Target: tail assembly chaperone protein from unclassified Schitoviridae.

Target sequence: MTSIKAPVKRKHFRFWAGEVTMVIDGGNGELAPLTVKTNCMTVVGDKDKLLPNDIAKAQQTLQVTVYKTMGDEFSKVKDVIAVTILFSTYMGYLSDEELKITTQQQEVEAKEPPAAANDPYSK

Starting nanobody, numbered sequentially along the chain: QLQLVESGGGLVQAGGSMRLSCAASGTYDFYNMGWHRQAPGKQRELVAKINIVLTIYDDSVKGRFTISRDNTKNTVYLQMNSLKVEDTAVYYCAARLGLDQSTVYWGQGTQVTVSS

This is the structural model for those sequences.
Amino acid sequence: MTSIKAPVKRKHFRFWAGEVTMVIDGGNGELAPLTVKTNCMTVVGDKDKLLPNDIAKAQQTLQVTVYKTMGDEFSKVKDVIAVTILFSTYMGYLSDEELKITTQQQEVEAKEPPAAANDPYSK
Amino acid sequence: QLQLVESGGGLVQAGGSMRLSCAASGTYDFYNMGWHRQAPGKQRELVAKINIVLTIYDDSVKGRFTISRDNTKNTVYLQMNSLKVEDTAVYYCAARLGLDQSTVYWGQGTQVTVSS
Repeated sequence: MTSIKAPVKRKHFRFWAGEVTMVIDGGNGELAPLTVKTNCMTVVGDKDKLLPNDIAKAQQTLQVTVYKTMGDEFSKVKDVIAVTILFSTYMGYLSDEELKITTQQQEVEAKEPPAAANDPYSK
Repeated sequence: QLQLVESGGGLVQAGGSMRLSCAASGTYDFYNMGWHRQAPGKQRELVAKINIVLTIYDDSVKGRFTISRDNTKNTVYLQMNSLKVEDTAVYYCAARLGLDQSTVYWGQGTQVTVSS
């Protein structure tokens, strides 16, 4: 018997793809641009409205995604000079389970190589 | 419609401290915010900048100045310690809105004067 069956919480999710353009220390004291493309999802307040603060939140989330992906290499970054939204779409009014995002999956992806996290039968 | 309002400037003796504040009107989340300064007869120069993943300081202020941001109030602060006469300038708040990254929004500036 499940001891807790809380109401399923659903939120409006929106998908974003974009670029984070940075200035990095390329070695020898030379500064170089680096552009990283990535995606994220954010919660928005409304399926039919896309407000300026929704865009700002997506741009911040894209930067955090790059920060986490780069890990220790982010120490080479001297500036973030642009965050460009390339694509966005409404995902739906969904629960975390319907997105198939679990605490276990997120912890595994944060700690293990991506291939290991996505295929429990892979050797 | 978008306004940046600086406060906290004034006269201070060398070795003293001062805190500048910059509040943005409205509910916008700025992509980054920062402080620039312009001394008489000189070009405007970056002092400090903050975004969600990093802070940047001019070398002349490292260890003495600290930038911080309160996103719940859409406000950026500059804590200035161990002030020197050469820190005397008009300090400008600057911000970039995510929707329009090509435009820097400027405050009207606040005078900081450091006397010996």

All structures and binding outcomes below were computed, not measured in experiments.

## Design 1: Y28H, V53H

In the starting nanobody, the initial reference, Y28 (CDR1) touched target P52, and V53 (CDR2) sat against target Q63, V64, Y67 and F74. The variant showed a large loss in predicted affinity. No reliable pose emerged. Polar histidine may have suited the mostly hydrophobic site around V53 poorly, but neither substitution was tested alone.

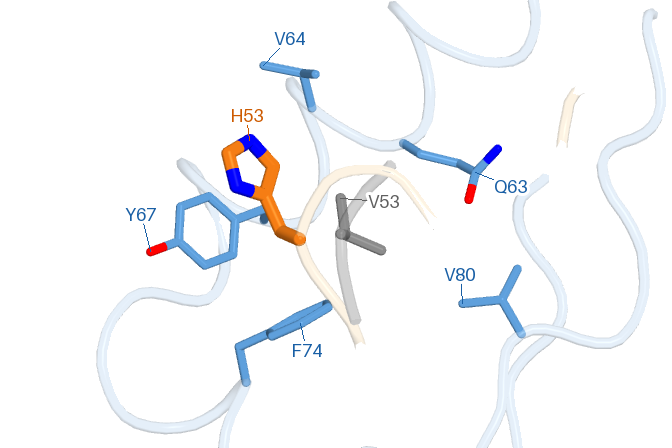
V53H beside target Q63, V64, Y67 and F74, with the old side chain gray, the new one orange and target residues blue. In every panel, a dashed line is a polar contact in that particular model; the text goes by what most predictions agree on, which may be fewer bonds.

## Design 2: D29Y

Binder D29 (CDR1) lay against target N53 and hydrogen-bonded to it through the backbone. The model indicated essentially unaltered binding, and the reference stood. Y29 kept both contacts in a shifted pose, plausibly because a backbone bond needs no particular side chain.

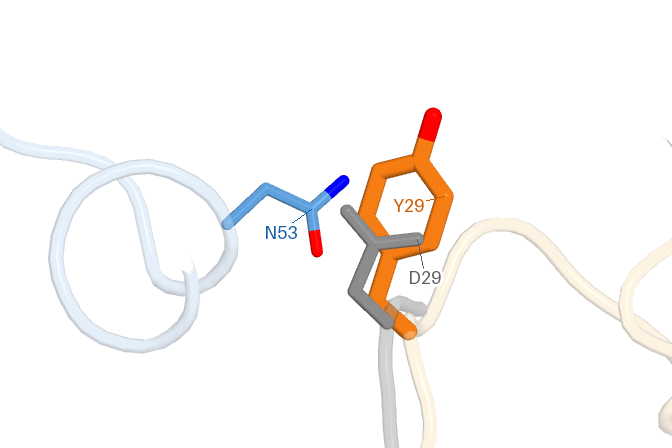
D29Y beside target N53, with the old binder overlaid on the new pose.

## Design 3: Y28E, V53I, G98M, Q101D

Binder Y28 touched target P52, and V53 the patch around target Y67; in CDR3, G98 and Q101 hydrogen-bonded to target Q59 and V83, respectively. According to the model, the set likely diminished binding. The complex could not be placed reliably, so contacts offered no explanation.

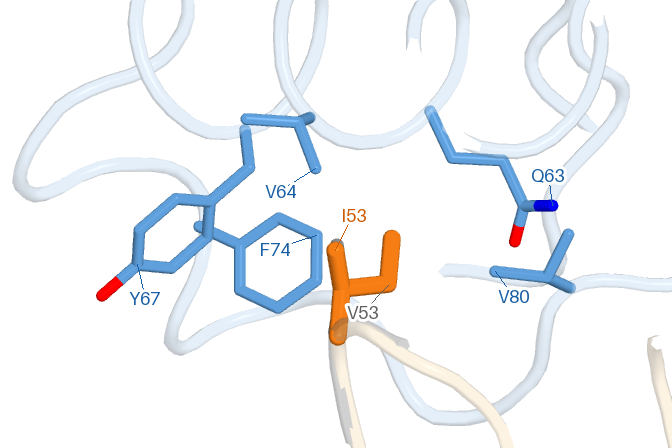
V53I among target Q63, V64, Y67, F74 and V80.

## Design 4: V53I

Binder V53 contacted target Q63, V64, Y67 and F74. Relative to the reference, predicted binding remained about the same, and valine was kept. The longer isoleucine also reached target V80, but the pose shifted and binder N51 lost its hydrogen bond to target Q63, perhaps cancelling the benefit.

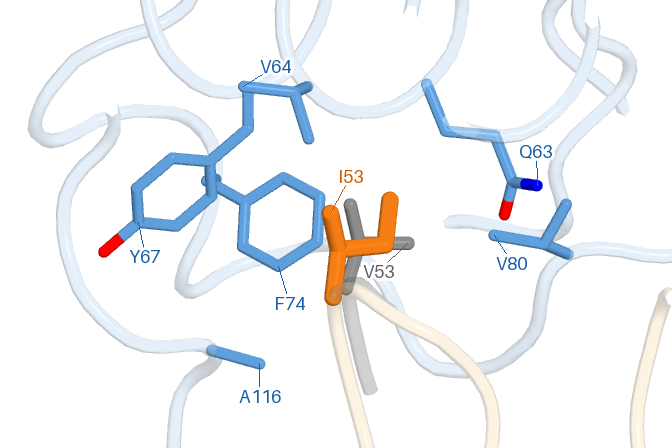
V53I near target Q63, Y67, F74 and V80, with the old binder overlaid.

## Design 5: D29Y, Y31L, V53I, L54I

Binder D29 touched target N53, and Y31 met target Q63, A82 and V83. V53 occupied the hydrophobic patch, while L54 touched target F74 and D79. The variant gained predicted affinity and became the reference.

Y29 now lay along target A56, Q59 and Q60 and hydrogen-bonded to Q63, which the smaller L31 had vacated. I53 added target V80, I54 exchanged target D79 for V77 and K78, and binder N32 bonded to the target V80 backbone. Since D29Y and V53I were each neutral alone, the gain probably required the changes at 31 or 54, or their interplay with the others.

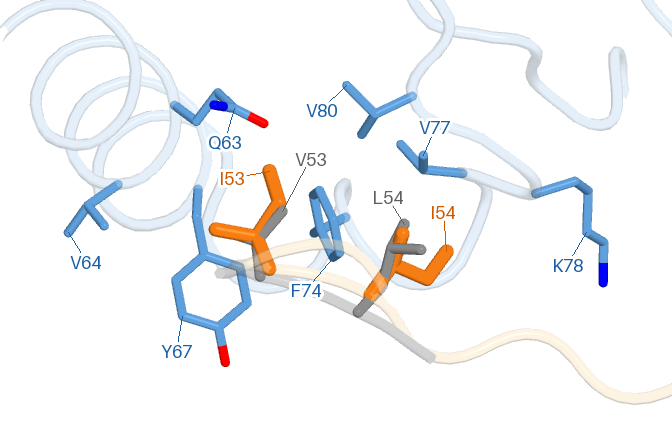
V53I and L54I against target Y67, F74, V77, K78 and V80.

## Design 6: N51D

Binder N51 (CDR2) hydrogen-bonded to target Q63 and touched V80. The model indicated severely impaired binding. It found no dependable pose. Aspartate is similar in size but lacks the amide donor, and burying its charge was probably costly.

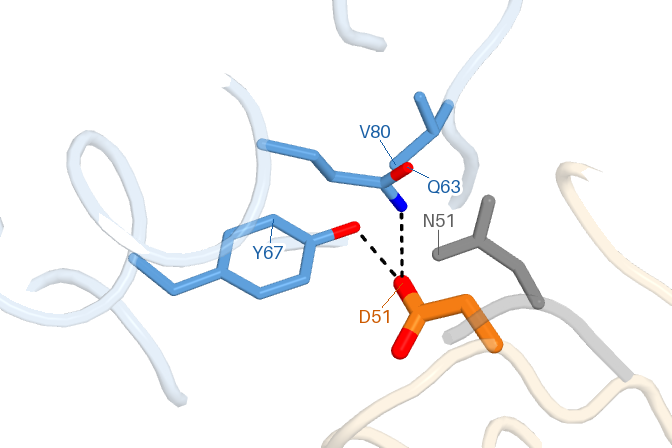
N51D beside target Q63, Y67 and V80.

## Design 7: Y29M, I53V

Binder Y29 lay along the target helix and bonded to its Q63, while I53 reached target V80. By the model's account, the pair likely weakened binding. M29 touched only target N53 and A56, V53 fell short of V80, and binder L31 and N32 lost their contacts with the target strand. Reduced packing was a plausible cause, attributable to neither substitution alone.

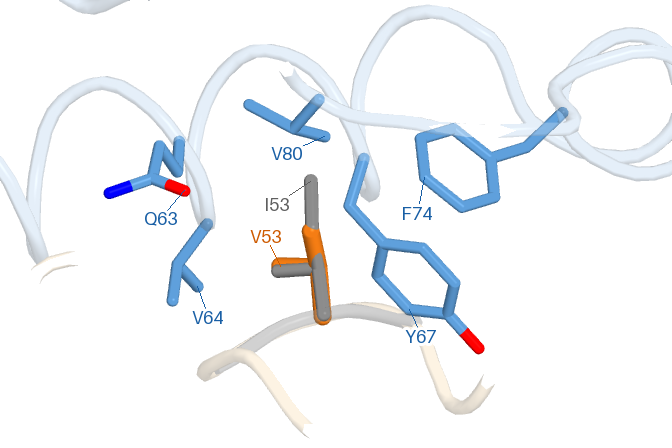
I53V among target V64, Y67, F74 and V80.

## Design 8: I54L, L99I

Binder I54 touched target F74, V77 and K78, and L99 (CDR3) touched target P52 and I55. Against the reference, predicted binding deteriorated. In a shifted pose, L54 traded V77 and K78 for D79, and I99 kept only I55. Binder Y29 and N32 lost their hydrogen bonds to target Q63 and V80, which new bonds to target N53 apparently did not offset.

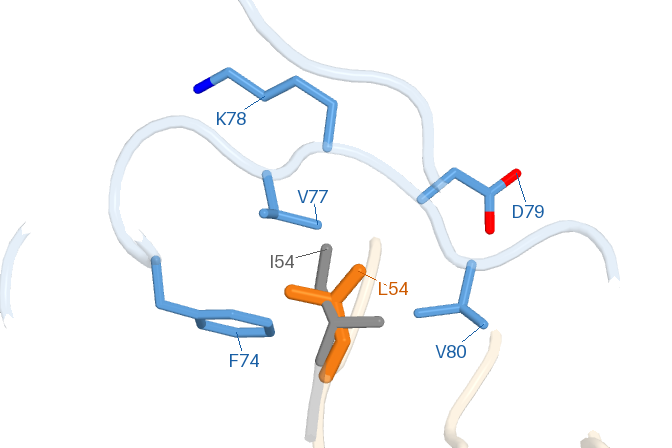
I54L near target F74, V77, K78 and D79, with the old binder overlaid.

## Design 9: I52L, I54L, R96K, G98L

Binder I52 contacted target Q60, Q63 and V64, and I54 contacted target F74, V77 and K78. R96 grazed target I81, and the G98 backbone bonded to target Q59. Predicted affinity was near parity, leaving the reference in place. L52 kept only Q60, whereas L54 added target D79 and L98 settled against target Q59 and V83; K96 remained marginal. Gains and losses may have balanced.

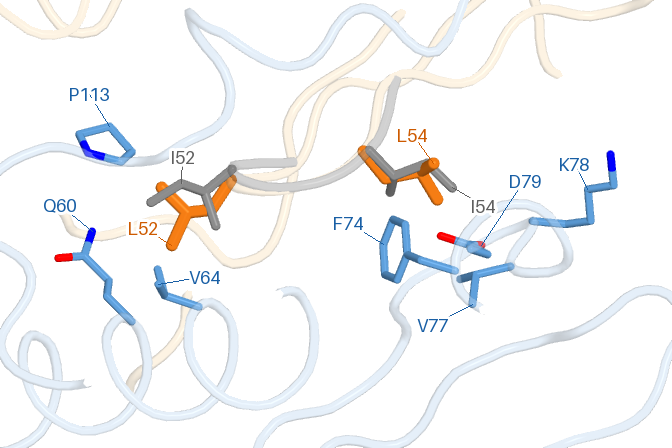
I54L and I52L near target Q60, V64, F74 and D79, with the old binder overlaid.

## Design 10: G98L

Binder G98 offered only its backbone hydrogen bond to target Q59. The model indicated improved binding, and this design became the reference. L98 kept the bond and contacted target A56, Q59, Q60 and V83. Filling space that glycine left empty probably outweighed the loss of binder Y29's bond to target Q63 and of L31's packing. The other substitutions in design 9 had apparently, as a group, masked this benefit.

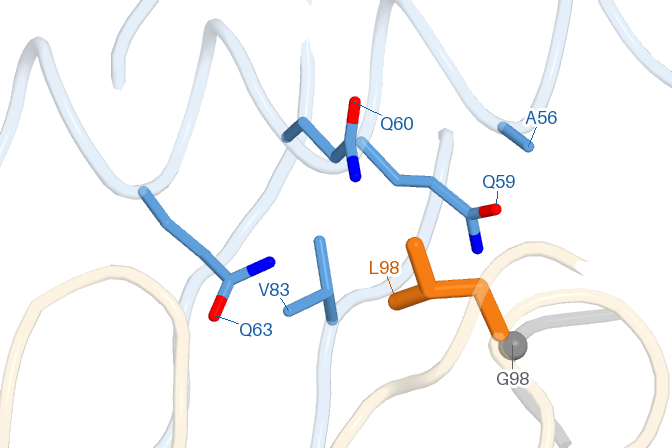
G98L against target A56, Q59, Q60 and V83.

## Design 11: L99S, V104E

In CDR3, L99 touched target P52, I55 and A56, while V104 had no stable target contact. According to the model, the pair likely enhanced binding, and it was carried forward as the reference. Neither new residue engaged the target steadily, and some other contacts disappeared, including binder L98 with target V83. The contacts did not explain the gain.

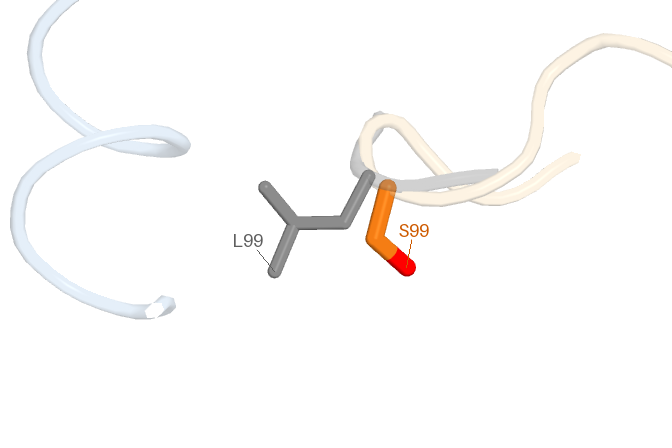
L99S with the old binder overlaid and no target residue near enough to draw.

## Design 12: I53R

Binder I53 nestled among target Q63, V64, Y67, F74 and V80. Relative to the reference, predicted binding deteriorated sharply. R53 lost Q63 and V80, the pose moved, and binder I52 left target V64. A long, charged side chain probably fitted badly in a site that had accepted valine and isoleucine.

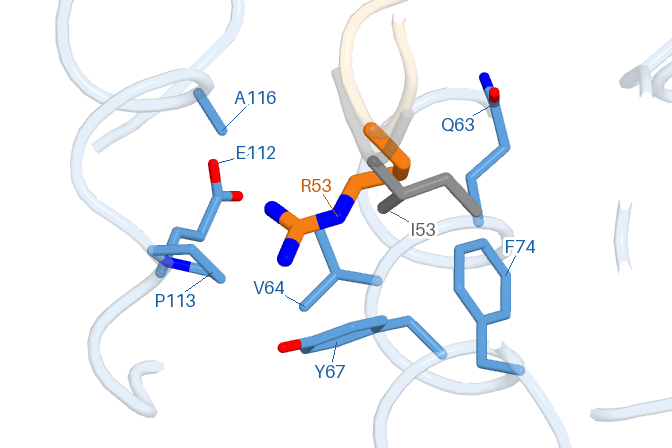
I53R beside target Q63, V64, Y67 and F74.

## Design 13: Y29W, I50V, I52F, I56L

Binder Y29 touched target N53 and A56, I52 met target Q60, Q63 and V64, and I56 met target K78 and D79; I50 made no lasting contact. The variant suffered a large loss in predicted affinity. The pose shifted, and although W29 added target Q60 and Y121, F52 lost Q63 and L56 lost K78. The bulkier aromatics may have displaced the binder, but no substitution was isolated.

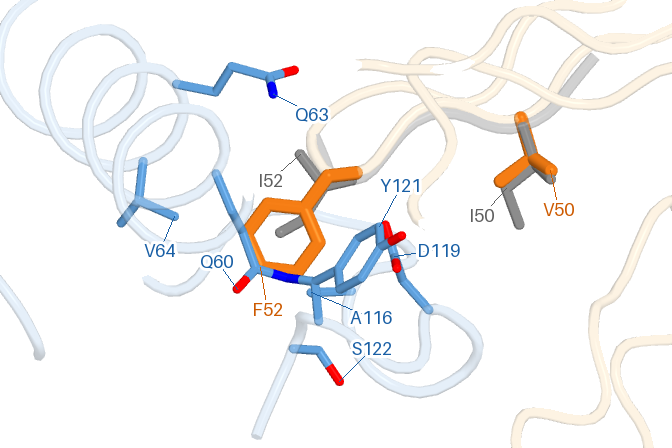
I52F and I50V with target Q60, Q63, V64 and Y121.

## Design 14: I52H, Q101L

Binder I52 rested on target Q60, Q63 and V64, and Q101 hydrogen-bonded to the target V83 backbone. The model indicated greatly impaired binding. In an altered pose, H52 retained only Q60, and L101, whose side chain cannot hydrogen-bond, touched target A82 instead. Either loss could have contributed.

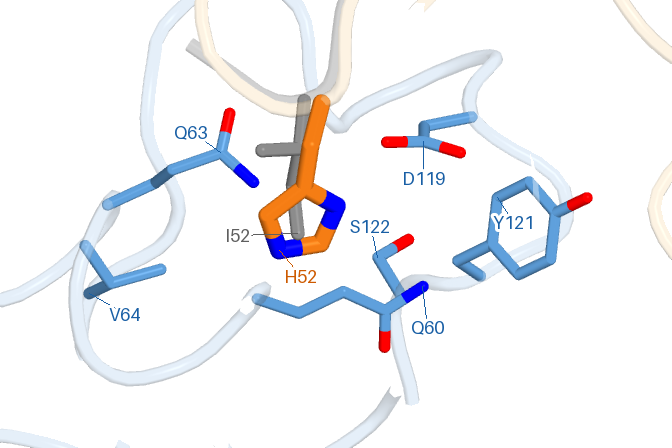
I52H beside target Q60, Q63 and V64.

## Design 15: T55E

Binder T55 (CDR2) had no persistent target contact. By the model's account, the substitution likely had no effect on binding, and it was not retained. E55 also stayed unengaged, so its charge was presumably accommodated by solvent.

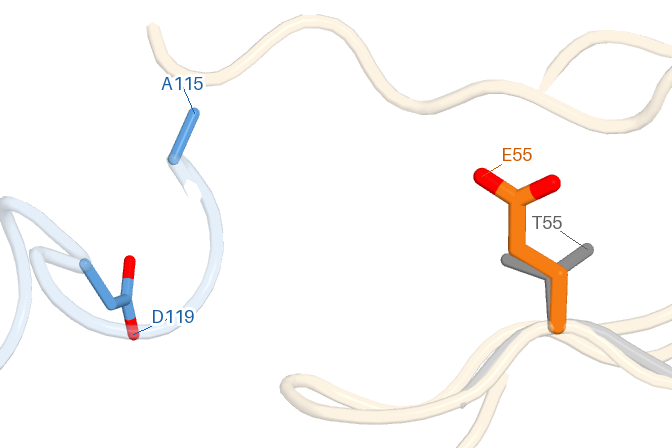
T55E with target A115 and D119.

## Design 16: Y57P, L98D

Binder L98 touched target A56 and Q59 and bonded to the latter through its backbone; Y57 (CDR2) had no stable contact. Compared with the reference, predicted binding fell steeply. D98 lost A56 and the hydrogen bond, and the pose shifted. Aspartate may have been a poor replacement for nonpolar packing, and proline may have distorted the CDR2 backbone.

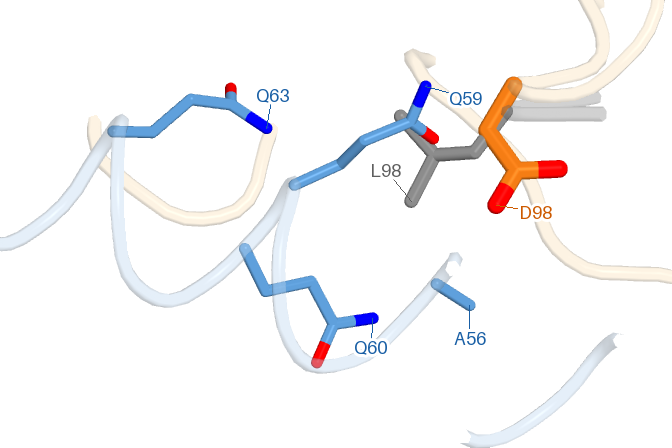
L98D near target A56, Q59 and Q60.

## Design 17: N32W, I53L, S99L, E104I

Binder N32 grazed target V80 and I53 filled the hydrophobic patch, while S99 and E104 were unengaged. The variant lost predicted affinity. L99 regained target P52 and I55, but the pose shifted and L53 lost target V64 and V80; W32 and I104 added no firm contact. Leucine's different branching may have mattered, as may the return of hydrophobic residues at 99 and 104.

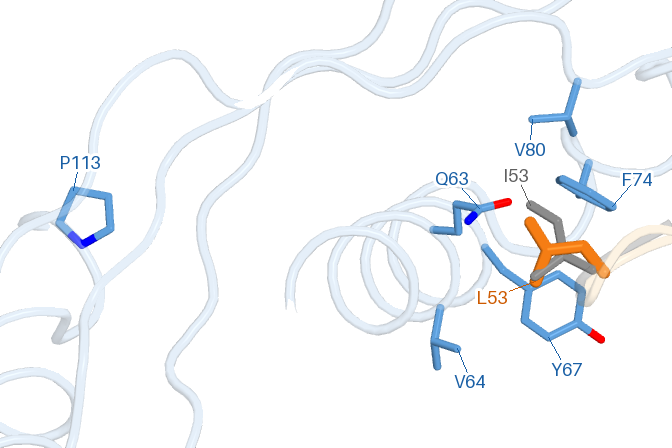
I53L among target V64, Y67, F74 and V80.

## Design 18: I56H

Binder I56 (CDR2) lay across target K78 and D79. The model indicated impaired binding. H56 only brushed K78, suggesting that the flat, polar ring covered this stretch of strand less well than isoleucine.

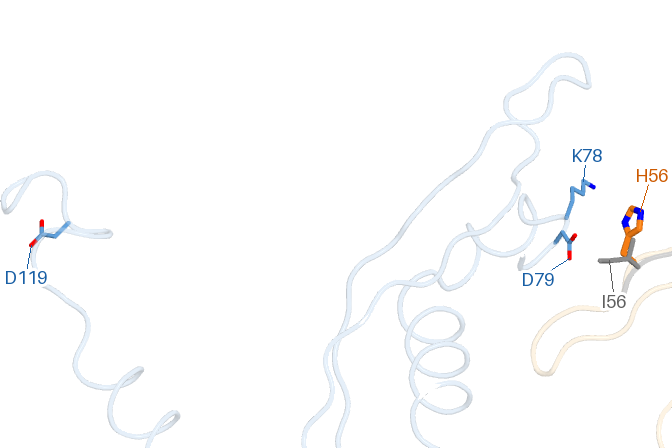
I56H beside target K78 and D79.

## What the predictions favored

Design 11 was the best overall, with a confidently modelled interface and far better predicted binding than the start. It carried D29Y, Y31L, V53I, L54I, G98L, L99S and V104E.

Final sequence: QLQLVESGGGLVQAGGSMRLSCAASGTYYFLNMGWHRQAPGKQRELVAKINIIITIYDDSVKGRFTISRDNTKNTVYLQMNSLKVEDTAVYYCAARLLSDQSTEYWGQGTQVTVSS

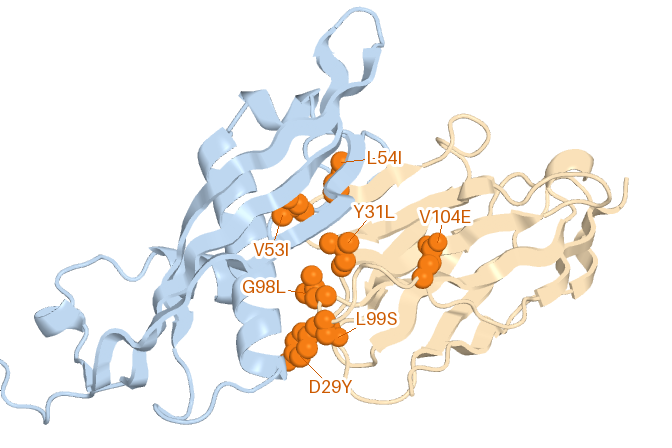
The final complex, with the target pale blue, the binder pale orange and substituted side chains as orange spheres.

The predictions favored an aliphatic CDR2 core: I52 against target Q60, Q63 and V64, I53 in the patch formed around V64, Y67, F74 and V80, I54 against F74, V77 and K78, and I56 across K78 and D79. Leucine at binder 98, against target A56 and Q59, was the only substitution predicted to help on its own. Y29 and L31, like the polar S99 and E104, were favored only within combinations.

Polar anchors completed the interface: binder K49 formed a salt bridge with target D79, while Y29, N51, the L98 backbone and Q101 hydrogen-bonded to target N53, Q63, Q59 and the V83 backbone, respectively.

The predictions argued directly against aspartate at binder 51, arginine at 53 and histidine at 56. Less certainly, because the evidence came from combined substitutions, they disfavored rings at 52 or 53, proline at 57, aspartate at 98 and replacement of Q101.